# Nanobody design against an alphaproteobacterial glyoxalase

Target, a glyoxalase from Alphaproteobacteria: MPPPHPSYGSQGQTQKEQDMTDQTPVQPAAKVLGGLTPYLQLDGAFKAAEFYKKAFGAEQVFAYPPDEKGRTMHIHLYVNGSTLMLGDAYPEHGHPHKDAQGYTLQLHLQDDTIETWWQRAIDAGCEEVVPLQVMFWGDRWGQVRDPFGVAWAMNAPVK

Starting nanobody (VHH): QVQLVESGGGLVQAGGSLRLSCTASGYTPSIQSMAWYRQAPGKERELVAAITTDGKTRYADSVKGRFTISRDNTKNTVSLQMDSLKPEDTAVYYCNALLVRGPGVDPKKFWGQGTQVTVSS

Predicted starting complex, target first:
């Protein structure tokens, strides 16, 4: 069943008039986890998805197949029990890519696992921006930047 | 605005010791990490040692066991004790402070003007 909003594009659809075998292929509806979803626009969405699997243990739930330039309009990941979505910029449609600014994606973790999450992200290739440590507001927190320019933070309450 | 003032550099013979000091002034409650970097002529600036507010330290491999970073939160001072100095340690040493005002605000780095350390054979 397609998702409740038009998450599939014109690609992969067939003419509507025919029976189910001649029409748009049935795409499994991906369950969205959480009530708010970041939707990233990146150069190289498939490369970013592979990076997030390595860095953050992401699970790919669905993706439209790549176009001839290796781009996709939509990838659906699960990260830490929530949905993250991403796709490529398509500058020929008047939507040039801009680097991420003015926001940070924060992973809420447990104090007994945050060190493992942190080291995995660093080992995968994230740049350390703020070392993981107990911050003046009481939580264990740190910040990294991924190779696609996205800022990520990790937070856990201490004790 | 945070200002950093380094001291303690100089000329020392190989095998000797120096202690660098850096005092932060201005708005200091947001300083979360302090560090020493160094830059030798013709080389890129490199991390030497860093220390967080809760005392976690990190050292470049080339200085482990010889250098010790410490922090005095009451004086907003970070120090670098440099023992068993080698000619390869010759560089300008820079104090660095990392300010974090909150999880949603970009961190900001501040740099001192540097102090020369020269280790003669």
């Amino acid at each position: 069943m397609p998702p409740p909003h038009p998450s599939y594009g014109s690609q992969g659809q067939t003419q509507k008039e025919q029976d189910m075998t001649d029409q748009t292929p049935v795409q499994p509806a991906a369950k969205v986890l959480g009530g708010l979803t970041p939707y990233l626009q990146l150069d190289g969405a498939f490369k970013a998805a592979e990076f997030y699997k390595k860095a953050f243990g992401a699970e790919q739930v669905f993706a439209y197949p790549p176009d001839e330039k290796g781009r996709t309009m939509h990838i659906h990941l699960y990260v830490n029990g929530s949905t993250l979505m991403l796709g490529d910029a398509y500058p020929e449609h008047g939507h040039p890519h801009k680097d991420a600014q003015g926001y940070t994606l924060q992973l809420h973790l447990q104090d007994d696992t945050i060190e493992t999450w942190w080291q995995r992200a660093i080992d995968a290739g994230c740049e350390e921006v703020v070392p993981l440590q107990v911050m003046f507001w009481g939580d264990r927190w740190g910040q990294v930047r991924d190779p696609f320019g996205v800022a990520w933070a990790m937070n856990a309450p201490v004790k | 605005q945070v200002q950093l003032v380094e001291s303690g550099g100089g000329l020392v013979q190989a095998g000797g010791s120096l202690r660098l000091s850096c005092t932060a002034s201005g708005y200091t409650p947001s300083i979360q990490s302090m560090a020493w970097y160094r830059q030798a002529p013709g080389k890129e600036r490199e991390l030497v040692a860093a220390i967080t507010t809760d005392g976690k330290t990190r050292y470049a491999d080339s200085v482990k066991g010889r250098f010790t970073i410490s922090r005095d939160n009451t004086k907003n001072t970070v120090s670098l004790q440099m023992d068993s100095l080698k000619p390869e340690d010759t560089a300008v040493y820079y104090c660095n402070a990392l300010l974090v005002r909150g999880p949603g605000v970009d961190p900001k780095k501040f740099w001192g003007q540097g102090t020369q350390v020269t280790v003669s054979s």

The site centres on target residues Glu128 to Trp137. Strand residues Val129, Val130 and Met135, loop residues Pro131, Phe136 and Trp137, and nearby Trp141 provide nonpolar surface. Glu115, on a helix, and Glu128 supply negative charge. Numbering is sequential along each chain and follows no antibody scheme.

All structures and effects on binding here come from computation, not experiment. Each variant is built on and compared with the reference, the best design up to that point.

## 1. Thr53→Arg

Replacing Thr53 in CDR2 with arginine raises predicted affinity. Threonine only grazes the target's Gln133 and Val134, whereas Arg53 hydrogen-bonds to Gln133 through its backbone. No salt bridge appears, so the gain may come from better seating of the loop. This variant becomes the reference.

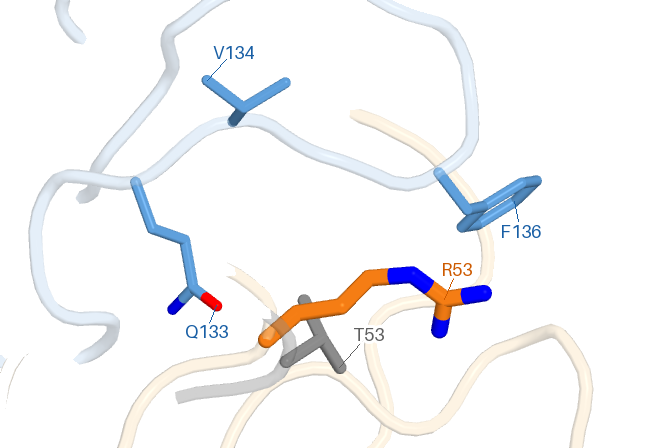
Thr53→Arg, with the old side chain in gray, the new one in orange, and target residues Gln133, Val134 and Phe136 in blue. Here and below, any dashes link polar atoms that lie close in one sampled model; the description keeps to bonds found in a majority of the models.

## 2. Pro107→Asn

With Pro107→Asn in CDR3, the nanobody is predicted to bind more weakly. Both residues pack against the target's Val130, and asparagine adds a hydrogen bond to Gln143. Proline restricts the backbone, and losing that restraint may cost more than the bond returns. Pro107 stays.

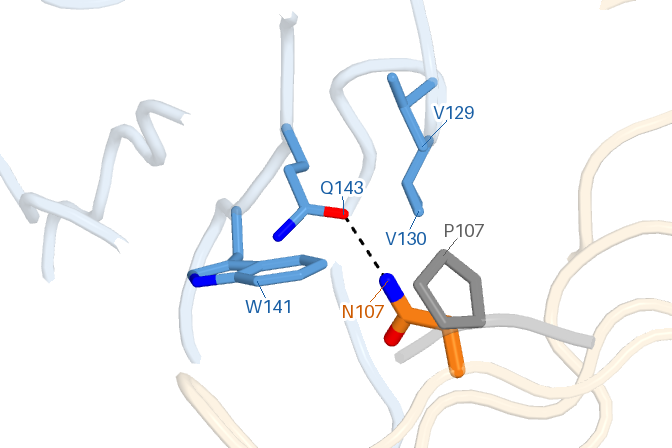
Pro107→Asn beside target residues Val129, Val130, Trp141 and Gln143.

## 3. Val100→Tyr

Val100→Tyr in CDR3 lowers predicted affinity. Valine nestles among the target's Val130, Met135, Trp137 and Trp141. The tyrosine variant cannot be placed with confidence, so its contacts are unknown. The ring may simply be too large for this hydrophobic patch, and valine is retained.

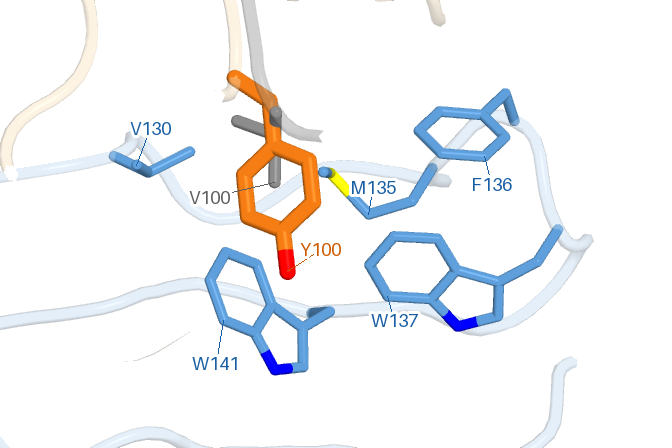
Val100→Tyr with target residues Val130, Met135, Phe136, Trp137 and Trp141.

## 4. Pro29→Arg and Gly102→Ser

Together, Pro29→Arg in CDR1 and Gly102→Ser in CDR3 are predicted to tighten binding. Before and after, position 29 only brushes the target's Phe136 and position 102 only brushes Trp137. The contacts do not explain the gain, and neither replacement can be credited alone. Both enter the reference.

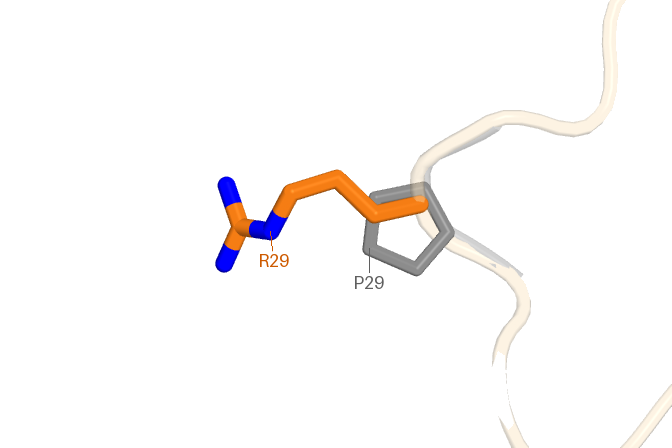
Pro29→Arg, with no target residue near enough to be drawn.

## 5. Gln32→Ala

Predicted affinity rises when Gln32 in CDR1 is shortened to alanine. Alanine still packs against the target's Met135, and the binder's Pro107 gains contact with the target's Gln143. Removing a long polar side chain from beside methionine may let the surfaces settle together. Ala32 is carried forward.

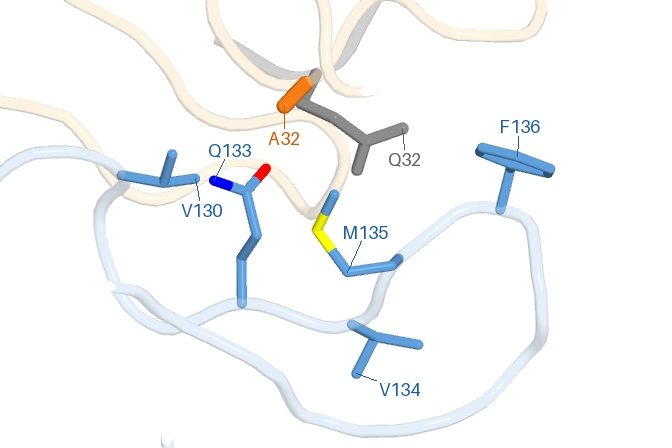
Gln32→Ala near target residues Val130, Gln133, Val134, Met135 and Phe136.

## 6. Asp54→Ile

The Asp54→Ile variant, altered in CDR2, is predicted to bind more weakly. Isoleucine keeps aspartate's packing on the target's Gln133, but its hydrocarbon side chain cannot reproduce the hydrogen bond to the Val134 backbone.

Other binder residues shift too. Ala32 gains a backbone hydrogen bond to Gln133 but leaves Met135, Ser33 loses its bond to Gln133, and Lys56 loses its bond to the Leu132 backbone. Asp54 seems to help align the binder along this stretch, and it stays.

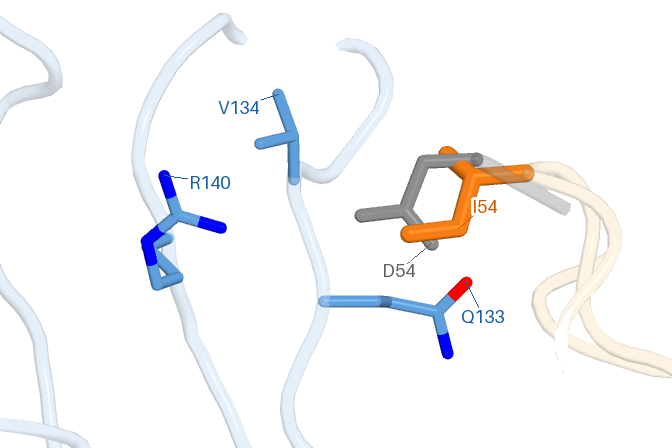
Asp54→Ile beside target residues Gln133, Val134 and Arg140.

## 7. Ser33→Val and Val105→Ser

Combining Ser33→Val in CDR1 with Val105→Ser in CDR3 raises predicted affinity. Position 33 trades a hydrogen bond to the target's Gln133 for packing on Pro131, whose nonpolar ring suits valine. Position 105 goes from no stable contact to a light touch on the target's Gln143. Either replacement could be responsible, and the reference takes both.

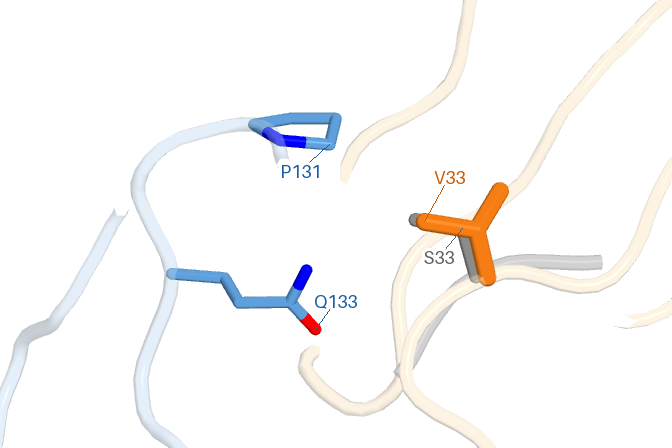
Ser33→Val with target residues Pro131 and Gln133.

## 8. Val100→Leu

Predicted affinity falls with Val100→Leu in CDR3. Leucine still meets the target's Met135, Trp137 and Trp141 but loses Val130. Taken with the tyrosine variant, this suggests that the patch needs valine's compact, branched shape as well as its hydrophobicity. The reference is unchanged.

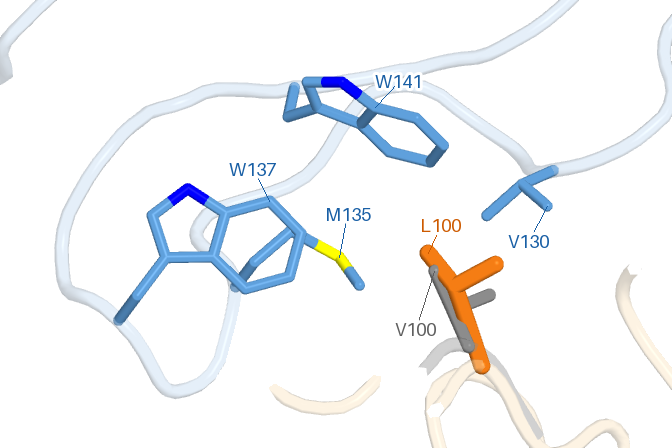
Val100→Leu among target residues Val130, Met135, Trp137 and Trp141.

## 9. Asp54→Ser

Serine in place of Asp54 is predicted to weaken binding. It makes no lasting target contact, giving up both the Gln133 packing and the Val134 backbone bond. The binder's Lys56 is no longer close to the like-charged target Arg140, but any relief appears insufficient. Since both a nonpolar and a small polar replacement lose the bond, aspartate's reach and carboxylate probably matter. Asp54 remains.

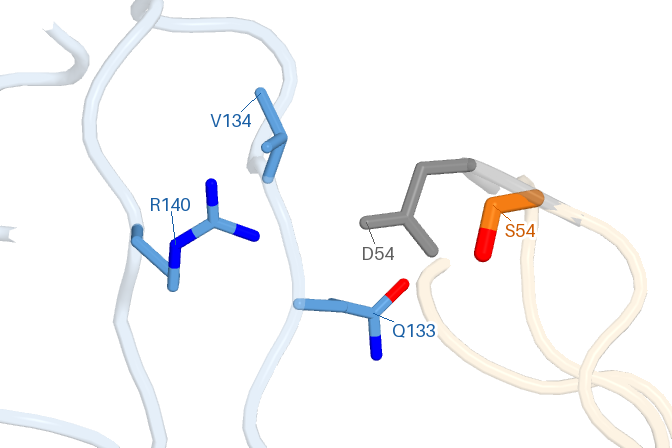
Asp54→Ser near target residues Gln133, Val134 and Arg140.

## 10. Pro107→Tyr

Pro107→Tyr in CDR3 gives a variant predicted to bind more weakly. Tyrosine keeps proline's packing on the target's Val129, Val130 and Gln143, reaches Trp141 and hydrogen-bonds to Gln143. The binder's Ser30 also gains packing on the target's Phe136. These additions do not account for the decline. As with asparagine, the likelier cause is the loss of proline's hold on the loop, and proline is kept.

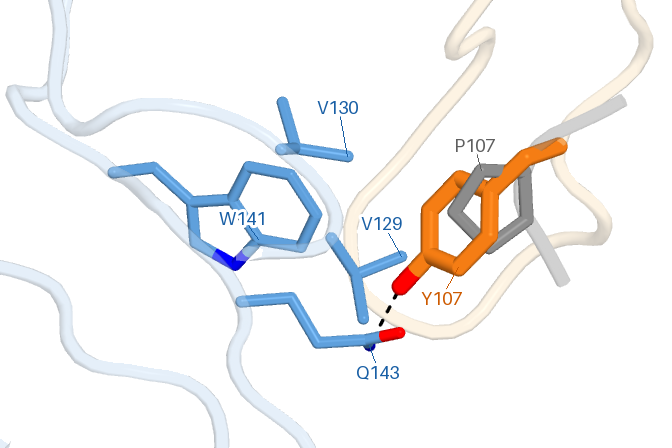
Pro107→Tyr against target residues Val129, Val130, Trp141 and Gln143.

## 11. Arg29→Tyr and Gly104→Leu

Pairing Arg29→Tyr in CDR1 with Gly104→Leu in CDR3 lowers predicted affinity. In the reference, Arg29 now packs on the target's Phe136, and tyrosine does likewise. Leucine loses glycine's faint contact with the target's Thr104, while the binder's Ala32 gains a backbone hydrogen bond to Gln133. The loop may need glycine's flexibility, but the two effects cannot be separated. Neither replacement is adopted.

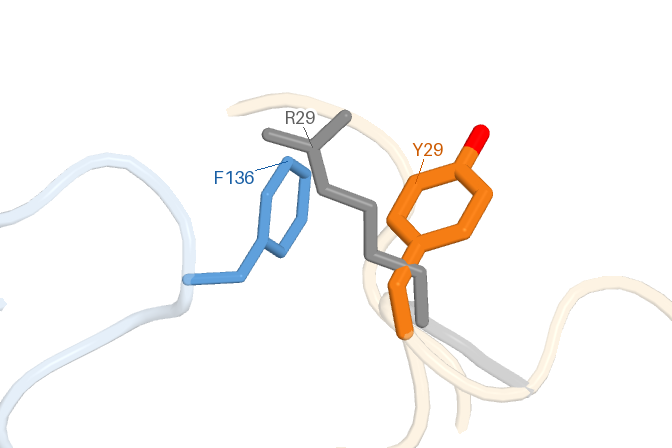
Arg29→Tyr beside target residue Phe136.

## 12. Leu98→Tyr

The nanobody is predicted to bind more weakly with Leu98→Tyr in CDR3. Both side chains pack on the target's Val130, so the contacts give no clear reason. A rigid ring with a polar tip may fit this aliphatic surface less well. Leu98 is retained.

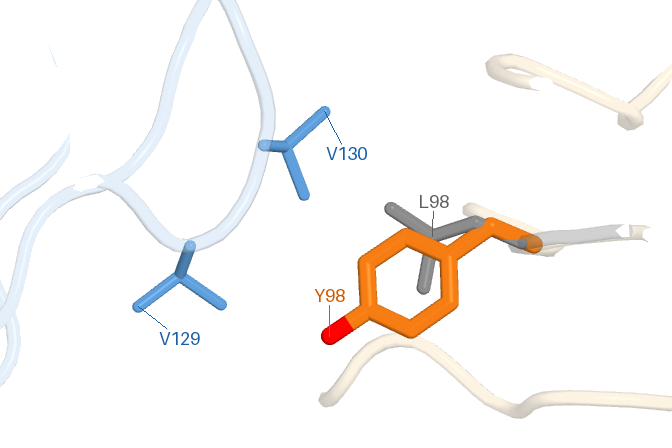
Leu98→Tyr next to target residues Val129 and Val130.

## 13. Pro103→Arg

Pro103→Arg in CDR3 leaves predicted affinity about the same. Proline lies against the target's Trp137 and Trp141. Arginine keeps Trp137 and loses Trp141, while adding packing on Gln106 and a salt bridge to Asp139. The new polar contact seems roughly to offset the lost aromatic one. The reference keeps proline.

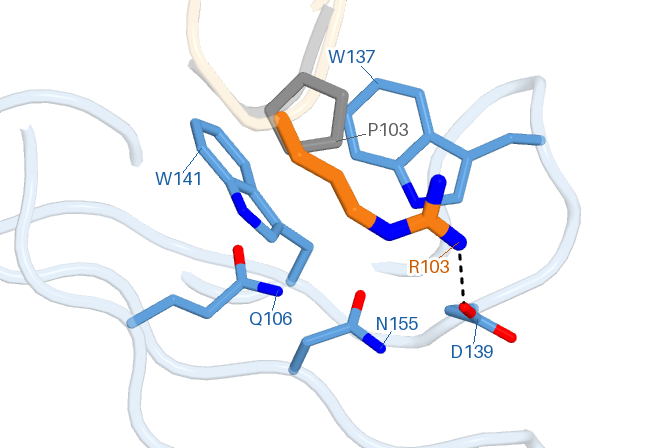
Pro103→Arg with target residues Gln106, Trp137, Asp139, Trp141 and Asn155.

## 14. Arg29→Lys and Arg58→Lys

Predicted affinity is essentially unchanged by Arg29→Lys in CDR1 together with Arg58→Lys in CDR2. Lys29 packs on the target's Phe136 as arginine does. Lys58 loses the salt bridge to the target's Glu128 and finds no other stable partner. That bridge may contribute little, although the replacement at 29 could mask its loss. Both arginines stay.

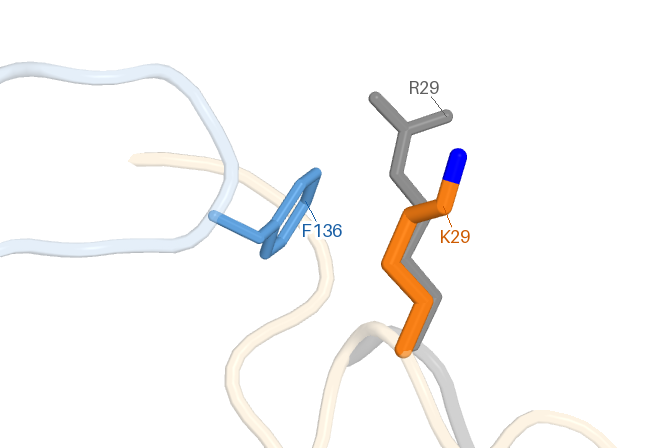
Arg29→Lys beside target residue Phe136.

## 15. Lys56→Leu

With Lys56→Leu in CDR2, predicted affinity falls. Lysine forms a salt bridge with the target's Glu115 and a hydrogen bond to the Leu132 backbone, although it sits close to the positive Arg140. Leucine removes that repulsion but only grazes Leu132. The polar contacts appear to outweigh the unfavorable neighbor, and Lys56 is kept.

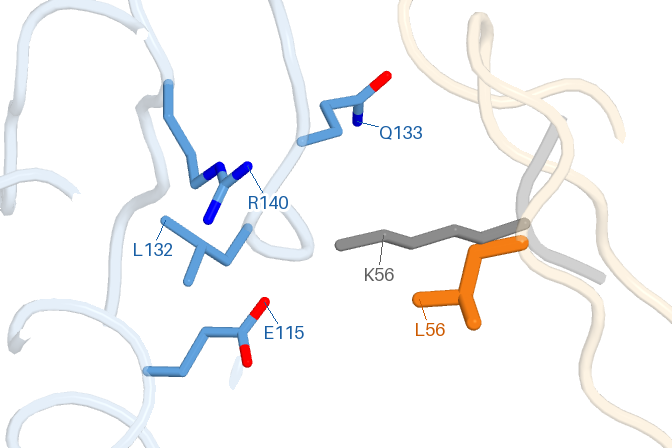
Lys56→Leu among target residues Glu115, Leu132, Gln133 and Arg140.

## The final design

The best design overall is the reference established by variant 7. It carries Pro29→Arg, Gln32→Ala, Ser33→Val, Thr53→Arg, Gly102→Ser and Val105→Ser. It is predicted to bind far more tightly than the starting nanobody, and its interface is modelled with confidence.

Final sequence: QVQLVESGGGLVQAGGSLRLSCTASGYTRSIAVMAWYRQAPGKERELVAAITRDGKTRYADSVKGRFTISRDNTKNTVSLQMDSLKPEDTAVYYCNALLVRSPGSDPKKFWGQGTQVTVSS

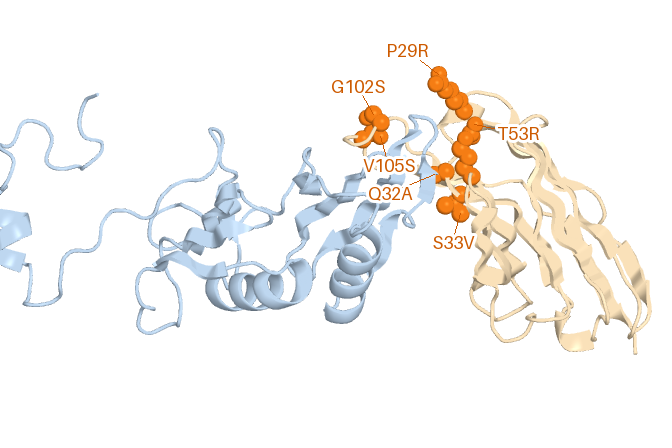
The whole final complex, with the target in pale blue, the binder in pale orange, and side chains that differ from the start as orange spheres.

## What this target wants from a binder

The predictions favor compact nonpolar CDR3 side chains on the target's hydrophobic patch. The binder's Val100 fits among Val130, Met135, Trp137 and Trp141, Leu98 rests on Val130, and Pro107 covers Val129, Val130 and Gln143. Position 103 is more tolerant, taking either proline against the tryptophans or arginine reaching Asp139.

In CDR2, they favor polar contacts along the target's Leu132 to Val134. Asp54 bonds to the Val134 backbone, and Lys56 links the Leu132 backbone with Glu115. Arg53 bonds to Gln133 through its own backbone and, in the final design, packs on Phe136, while Thr52 lies against Pro131 and Gln133. The need for the bridge from Arg58 to Glu128 is less certain.

In CDR1, the predictions favor a small residue, alanine, at 32. Val33 on Pro131 and Arg29 on Phe136 belong to the best design, but each is supported only as part of a pair.

The replacements to avoid, on these predictions, are larger side chains at 98 and 100, those that break the polar contacts at 54 and 56, and those that give up Pro107, even for an extra hydrogen bond.